The surface that the binder covered on its target, a carrier domain-containing protein from the Bacteroidota/Chlorobiota group, was a hydrophobic patch of helix and loop residues bordered by polar and acidic side chains. All structures and outcomes described here were computed from models of the interface, and none was measured.

Target sequence: MVEIDSVKSKVEEHILSSSFNEKSKIEEDTMIFKEGILDSMGLMTLITFLEEEFGIATQDTDLVEENFETINAITNFVSQKLS

Starting minibinder, 94 residues: PSAVERLQAIFEMAQEMHREAGVDGAEEYLALVAEVEDALEAFEESGETAADFAIAMGSLLRLLNNYFELTGDSSHMRLAFPLAVVRARYRRSQ

This is the structural model for those sequences.
């Protein structure tokens, strides 16, 4: 059982704790990789976090920028895998 | 040479450059990024097992992060998603 708001909150917390900048808040539409908030290692850690926290499995076709570029995108992706 | 052998050679070359060039080696890091792209494409075509390739990829990601930390240039991020695919294949093979 997973609620969208809970997914978003956990994703936000993870990204804030992992980011290279010292912002206390990241907007839901902020381009995480384009703006340098996470790098390639941050992406790998993010994917592992999503799989472990939400019990989802990523397929090769899931691993595209569109699914991970913003907090909204990540939240939608996780919700789709859980449905 | 296999995609794994190419990546190992790239990693050894990057280590050598890092020892000698330091911060001034940024252009050479960009050339290595291009060679990593070619090796990934060869790996996808080859059907090789992921174990040694995943190990080489982890080491190369560390070197590419060092490049980003030195220069602020995120152009290597175009490799992030293909590398995520490789890493995921390796984890599934465990």
């Amino acid at each position: 059982m997973v609620e969208i708001d809970s997914v978003k909150s956990k994703v936000e917390e993870h990204i804030l704790s992992s980011s290279f900048n010292e912002k206390s808040k990241i907007e839901e539409d902020t381009m995480i990789f384009k703006e340098g908030i996470l790098d390639s290692m941050g992406l790998m850690t993010l994917i592992t976090f999503l799989e472990e926290e939400f019990g989802i499995a990523t397929q090769d076709t899931d691993l595209v920028e569109e699914n991970f570029e913003t907090i909204n995108a990540i939240t939608n992706f996780v919700s789709q895998k859980l449905s | 040479p296999s995609a794994v052998e190419r990546l190992q050679a790239i990693f050894e070359m990057a280590q050598e450059m890092h020892r000698e060039a330091g911060v001034d080696g940024a252009e050479e890091y960009l050339a290595l990024v291009a060679e990593v792209e070619d090796a990934l494409e060869a790996f996808e075509e080859s059907g090789e097992t992921a174990a040694d390739f995943a190990i080489a990829m982890g080491s190369l990601l560390r070197l590419l992060n060092n490049y980003f930390e030195l220069t602020g240039d995120s152009s290597h991020m175009r490799l992030a998603f293909p590398l995520a695919v490789v890493r995921a294949r390796y984890r599934r093979s465990q």

Initially, the binder's helix 4 supplied most of the interface. Its M77, A80, F81, A84 and V85 lay across the patch, while arginines farther along reached target T48, E51 and D60. From helix 3, L61 rested against target M41 and M44. Each mutant was built on, and compared with, the best design so far, termed the baseline.

E12D + A88L was superior by the score and became the baseline. On helix 4, A88 had only grazed target L63, whereas the longer leucine packed against M44, I47 and L63. Binder R92 also gained a salt bridge to target E51, although L61 lost its packing. Position 12, on helix 1, made no steady target contact in either form, so added hydrophobic burial at 88 was the likelier cause, though neither substitution was tested alone.

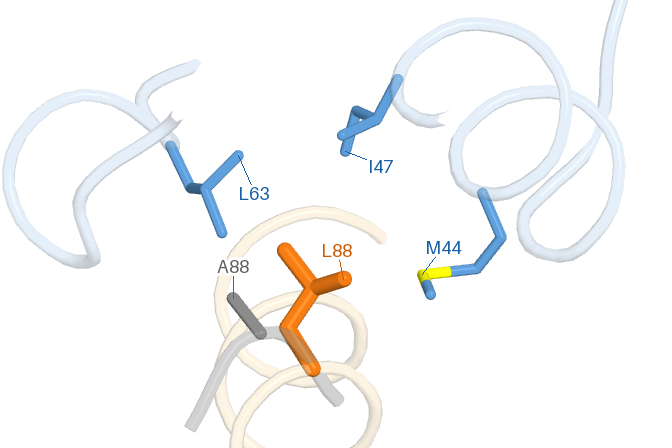
A88L, with the old side chain in gray, the new one in orange, and target M44, I47 and L63 in blue. Here and below, any dashes link polar atoms that lie close in one sampled model; the text follows the consensus of the predictions, so the two can differ.

V85L was predicted to be severely damaging. The valine had fitted against target D60 and L63, and with leucine the complex could not be modelled reliably. Both residues are hydrophobic, which suggested a problem of size or shape.

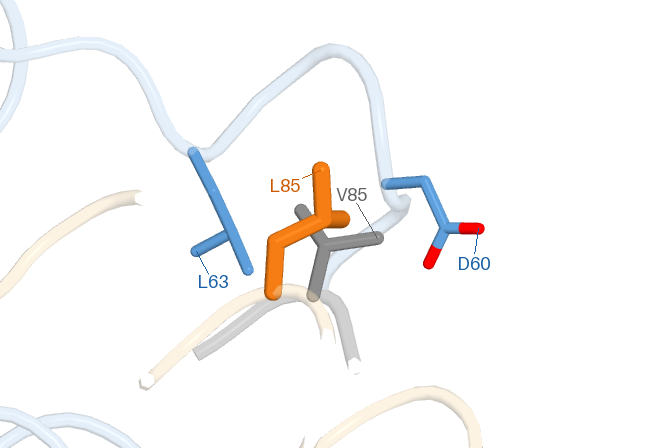
V85L beside target D60 and L63.

The calculation also strongly disfavored V85H. Replacing the same valine with a polar ring left no dependable binding arrangement. Together, the two mutants implied that the space beside target D60 and L63 suited a compact, β-branched side chain.

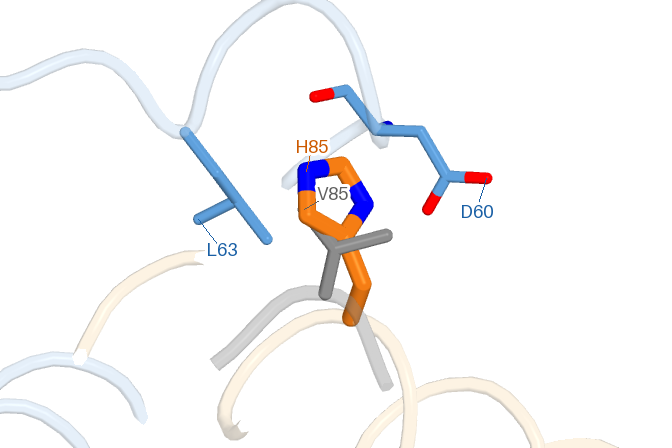
V85H beside target D60 and L63.

F81Y was expected to help and was carried forward. The tyrosine ring preserved the phenylalanine's packing against target L43, L63, V64, E65 and F68, but contact with F33 disappeared, as did the bridge from binder R92 to target E51. The hydroxyl may have suited the polar rim of the patch, yet no new hydrogen bond explained the gain.

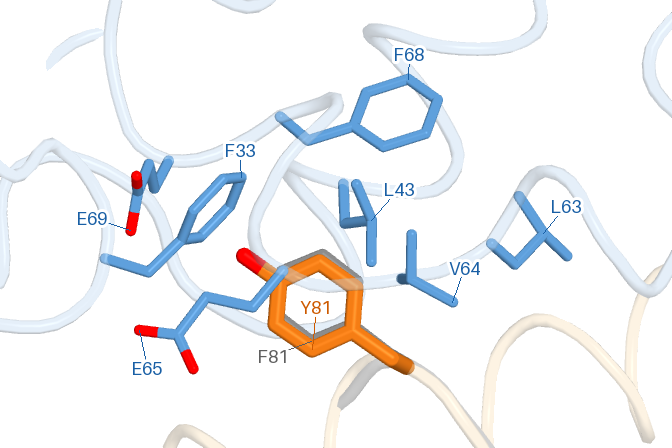
F81Y among target F33, L43, L63, V64, E65, F68 and E69.

R92H was far inferior by the score. Near the end of helix 4, arginine had formed a hydrogen bond to the backbone of target T58 and a salt bridge with D60. Histidine, shorter and mostly neutral, merely brushed T58, and binder L88 lost its hold on target M44 and I47. Reach and charge probably both mattered.

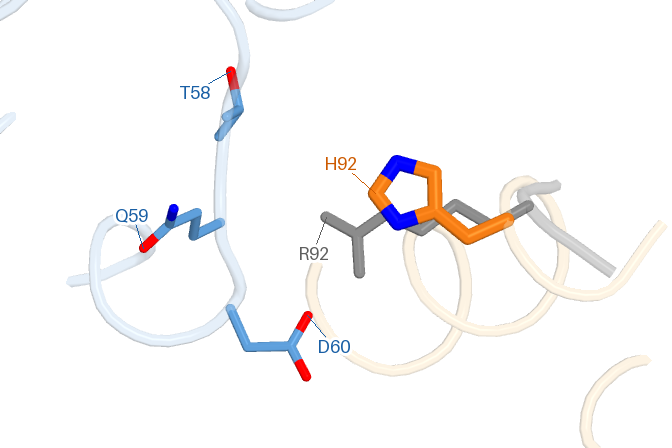
R92H near target T58, Q59 and D60.

F68H, on the binder's helix 3, was predicted to be highly advantageous and entered the baseline. The phenylalanine had leaned on target E35 and G36, whereas histidine made no lasting target contact. Meanwhile, binder L61 came to pack against target S40, M41 and M44, although binder S74 and R87 gave up hydrogen bonds to target K34 and S40, respectively. Removing a bulky peripheral contact may have let helix 3 settle more favorably.

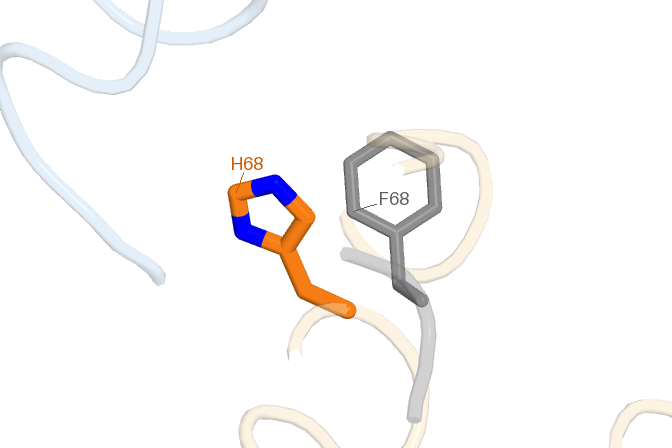
F68H, with the old binder laid onto the new pose and no target residue close enough to be drawn.

M77F was expected to hurt greatly. The flexible methionine had nestled among target F33, D39, S40 and L43, and the mutant could not be placed with confidence. A rigid ring was presumably unable to follow the same contour.

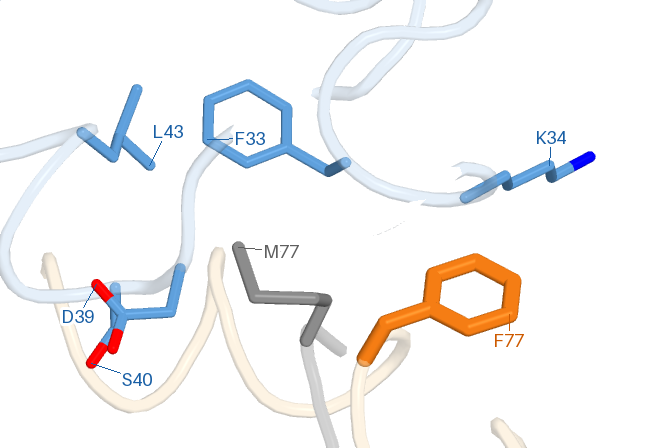
M77F with target F33, K34, D39, S40 and L43.

The pair A84W + R87Y was strongly disfavored by the calculation. Both original residues had packed against target M44, and the arginine had also donated hydrogen bonds to its backbone and to T48. No reliable complex emerged. Crowding by the aromatic rings and loss of those bonds were both plausible, but their effects could not be separated.

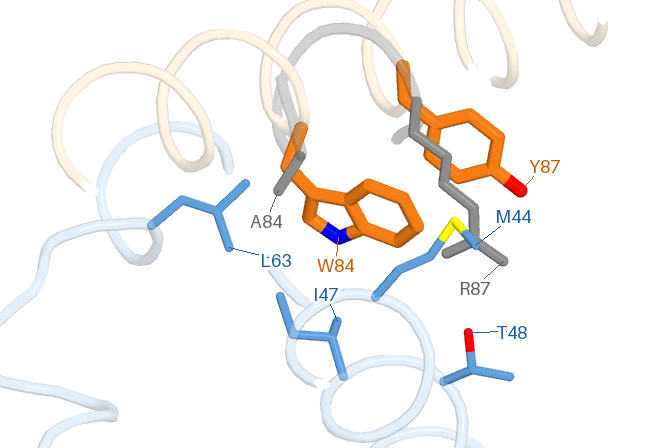
A84W + R87Y facing target M44, I47, T48 and L63.

By the score, L61K + L83Y was much inferior. Binder L61 had covered target S40, M41 and M44, with L83 meeting M44 from helix 4, and the mutant's placement was uncertain. Either a charge beside the target's methionines or the bulk of tyrosine could have disrupted this hydrophobic cluster.

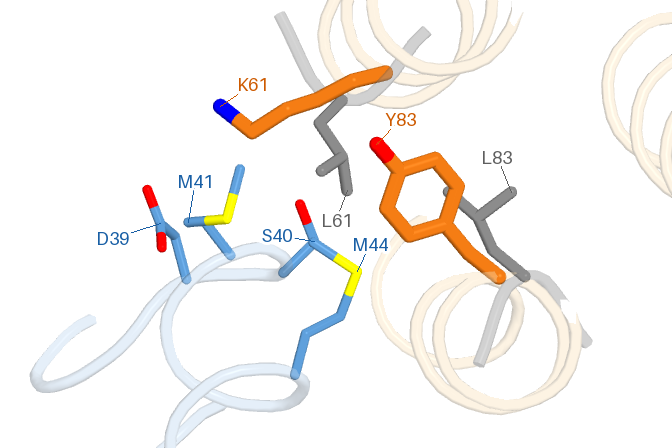
L61K + L83Y around target D39, S40, M41 and M44.

Y81E was predicted to be very damaging. Without the ring that had spanned target L43, L63, V64, E65 and F68, modelling gave no trustworthy complex. Glutamate would have brought a negative charge into a largely nonpolar site beside target E65, a likely penalty on top of the lost packing.

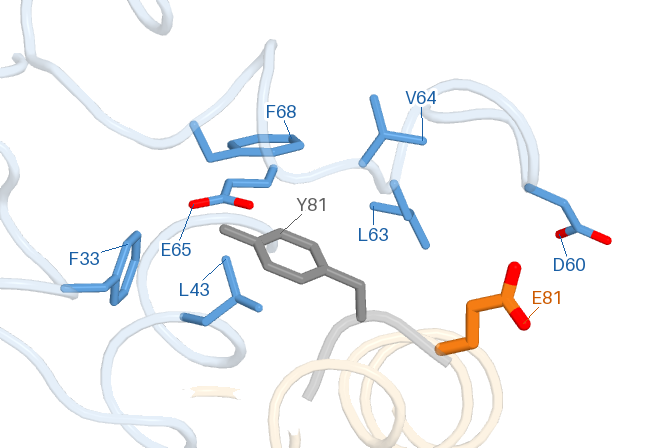
Y81E laid onto the earlier design's pose, with target residues including L43, L63, V64, E65 and F68.

The calculation heavily disfavored L64D. This helix 3 leucine had only skimmed target S40, and aspartate formed a hydrogen bond to it, but binder L83 lost contact with target M44. The new bond may not have repaid that loss and the cost of stripping water from a carboxylate.

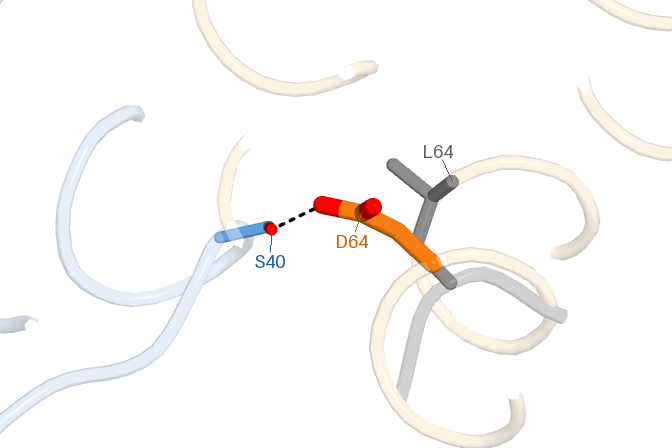
L64D next to target S40.

A84R was expected to hurt badly. Alanine had sat directly against target M44, and the mutant had no well-defined position on the target. As with the earlier tryptophan-containing pair, the result was consistent with little room at position 84.

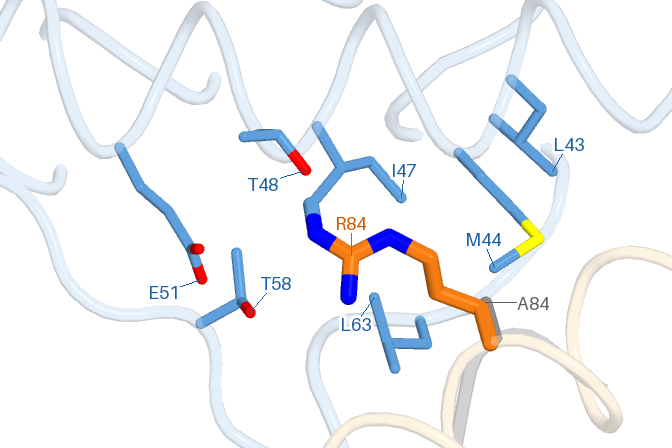
A84R amid target residues including L43, M44, I47 and L63.

R91P proved far inferior by the score. The substitution removed an arginine that had paired with target E51, and the resulting model was unreliable. Because proline also lacks the amide hydrogen used in helical bonding, it may have distorted the end of helix 4.

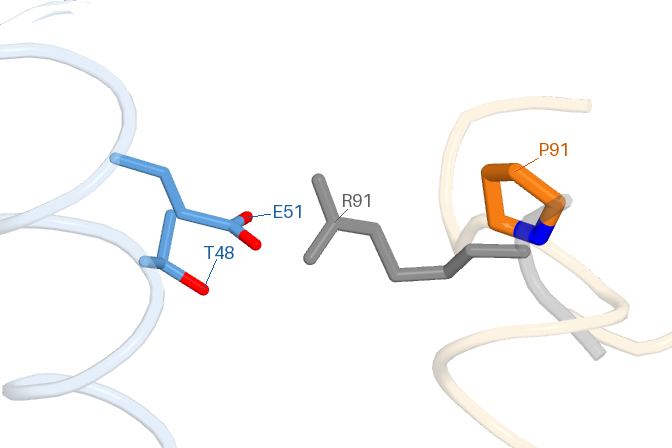
R91P laid onto the earlier design's pose, near target T48 and E51.

A80I was disfavored by the calculation, though less severely. Alanine had touched only target S40, while isoleucine also reached F33 and L43, and binder Y81 gained a hydrogen bond to target E69. However, binder L61 came away from target S40, M41 and M44, suggesting that extra bulk on helix 4 displaced helix 3.

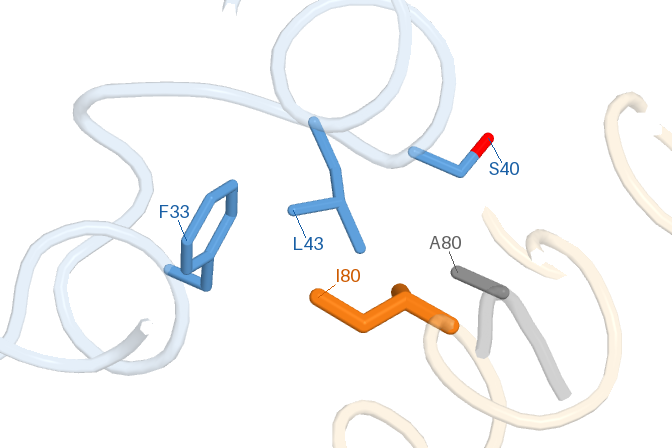
A80I against target F33, S40 and L43.

N65D was predicted to be advantageous and was retained. On helix 3, asparagine had scarcely reached target D39. Aspartate packed against D39 and S40 and formed hydrogen bonds with the S40 side chain and the backbone of S40 and M41. Carboxylates are good partners for the exposed amides at the start of a helix, and here that pairing apparently outweighed repulsion from target D39.

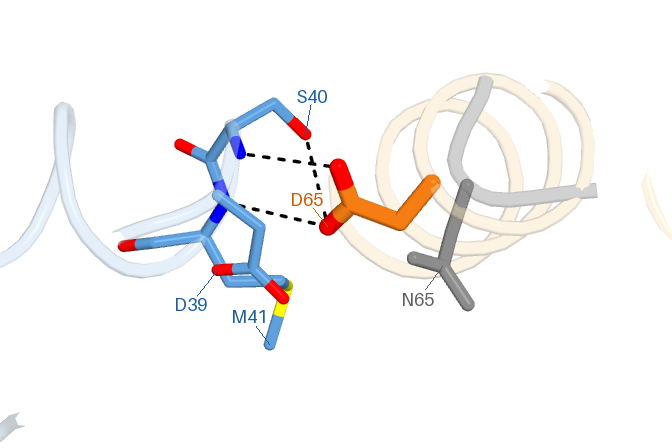
N65D alongside target D39, S40 and M41.

R87L + R89S was inferior to this baseline by the score. Leucine maintained the contact with target M44, but serine hardly reached target D60, with which R89 had packed and formed a salt bridge. Binder L88 shifted from target Q59 to T58, and binder R91 gained a hydrogen bond to target T48. The lost bridge was a plausible cause, although neither substitution was isolated.

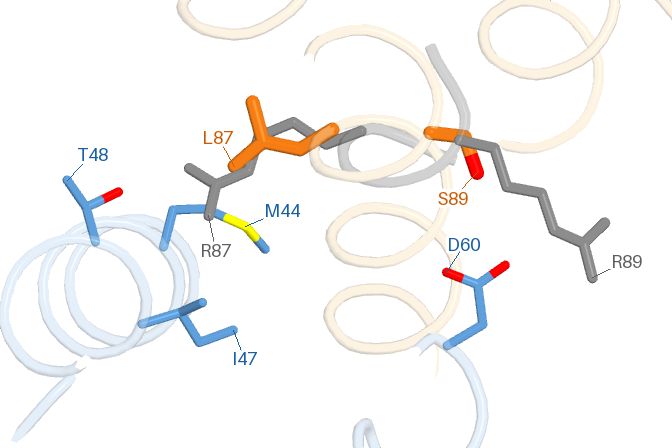
R87L + R89S with target M44, I47, T48 and D60.

M77V was expected to hurt substantially. Valine kept contact with target F33 but lost D39, S40 and L43, and packing also thinned at binder L61, L88 and R89. Since phenylalanine had fared poorly too, the site seemed to need methionine's combination of length and flexibility.

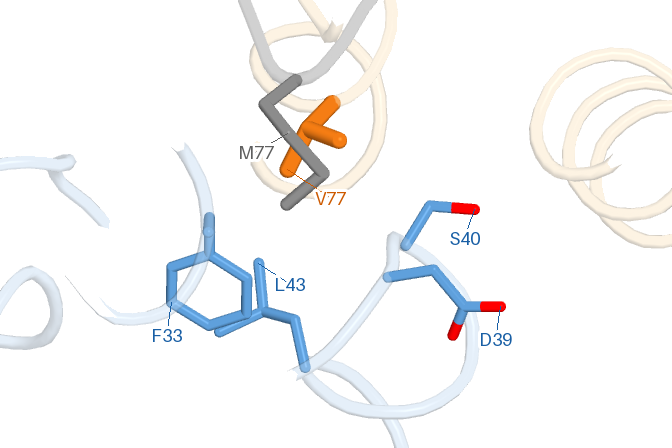
M77V with target F33, D39, S40 and L43.

The best design overall thus carried E12D + N65D + F68H + F81Y + A88L. It was far superior to the start by the score, and its interface was predicted with confidence.

Final sequence: PSAVERLQAIFDMAQEMHREAGVDGAEEYLALVAEVEDALEAFEESGETAADFAIAMGSLLRLLDNYHELTGDSSHMRLAYPLAVVRLRYRRSQ

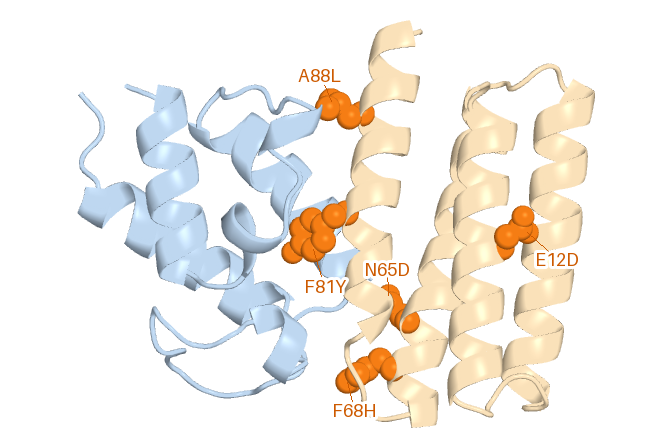
The final complex, with the target in pale blue, the binder in pale orange, and side chains differing from the start as orange spheres.

For this target, the predictions favored a closely fitted hydrophobic face on binder helix 4: flexible methionine at 77, tyrosine at 81, small alanines at 80 and 84, compact valine at 85 and, probably, leucine at 88 beside target L63. Arginine was preferred at 89, opposite target D60, although that evidence came from a paired substitution. It was also preferred over the replacements tried at 91 and 92, even though neither position held a steady contact in the final model. On helix 3, the predictions favored L61 against the target's methionines, aspartate at 65 bonding to the backbone of target S40 and M41, and histidine over phenylalanine at 68. They argued against enlarging the snug positions, introducing charge at 64, 81 or 84, placing proline in helix 4, and gaining local contacts at the expense of packing by binder L61.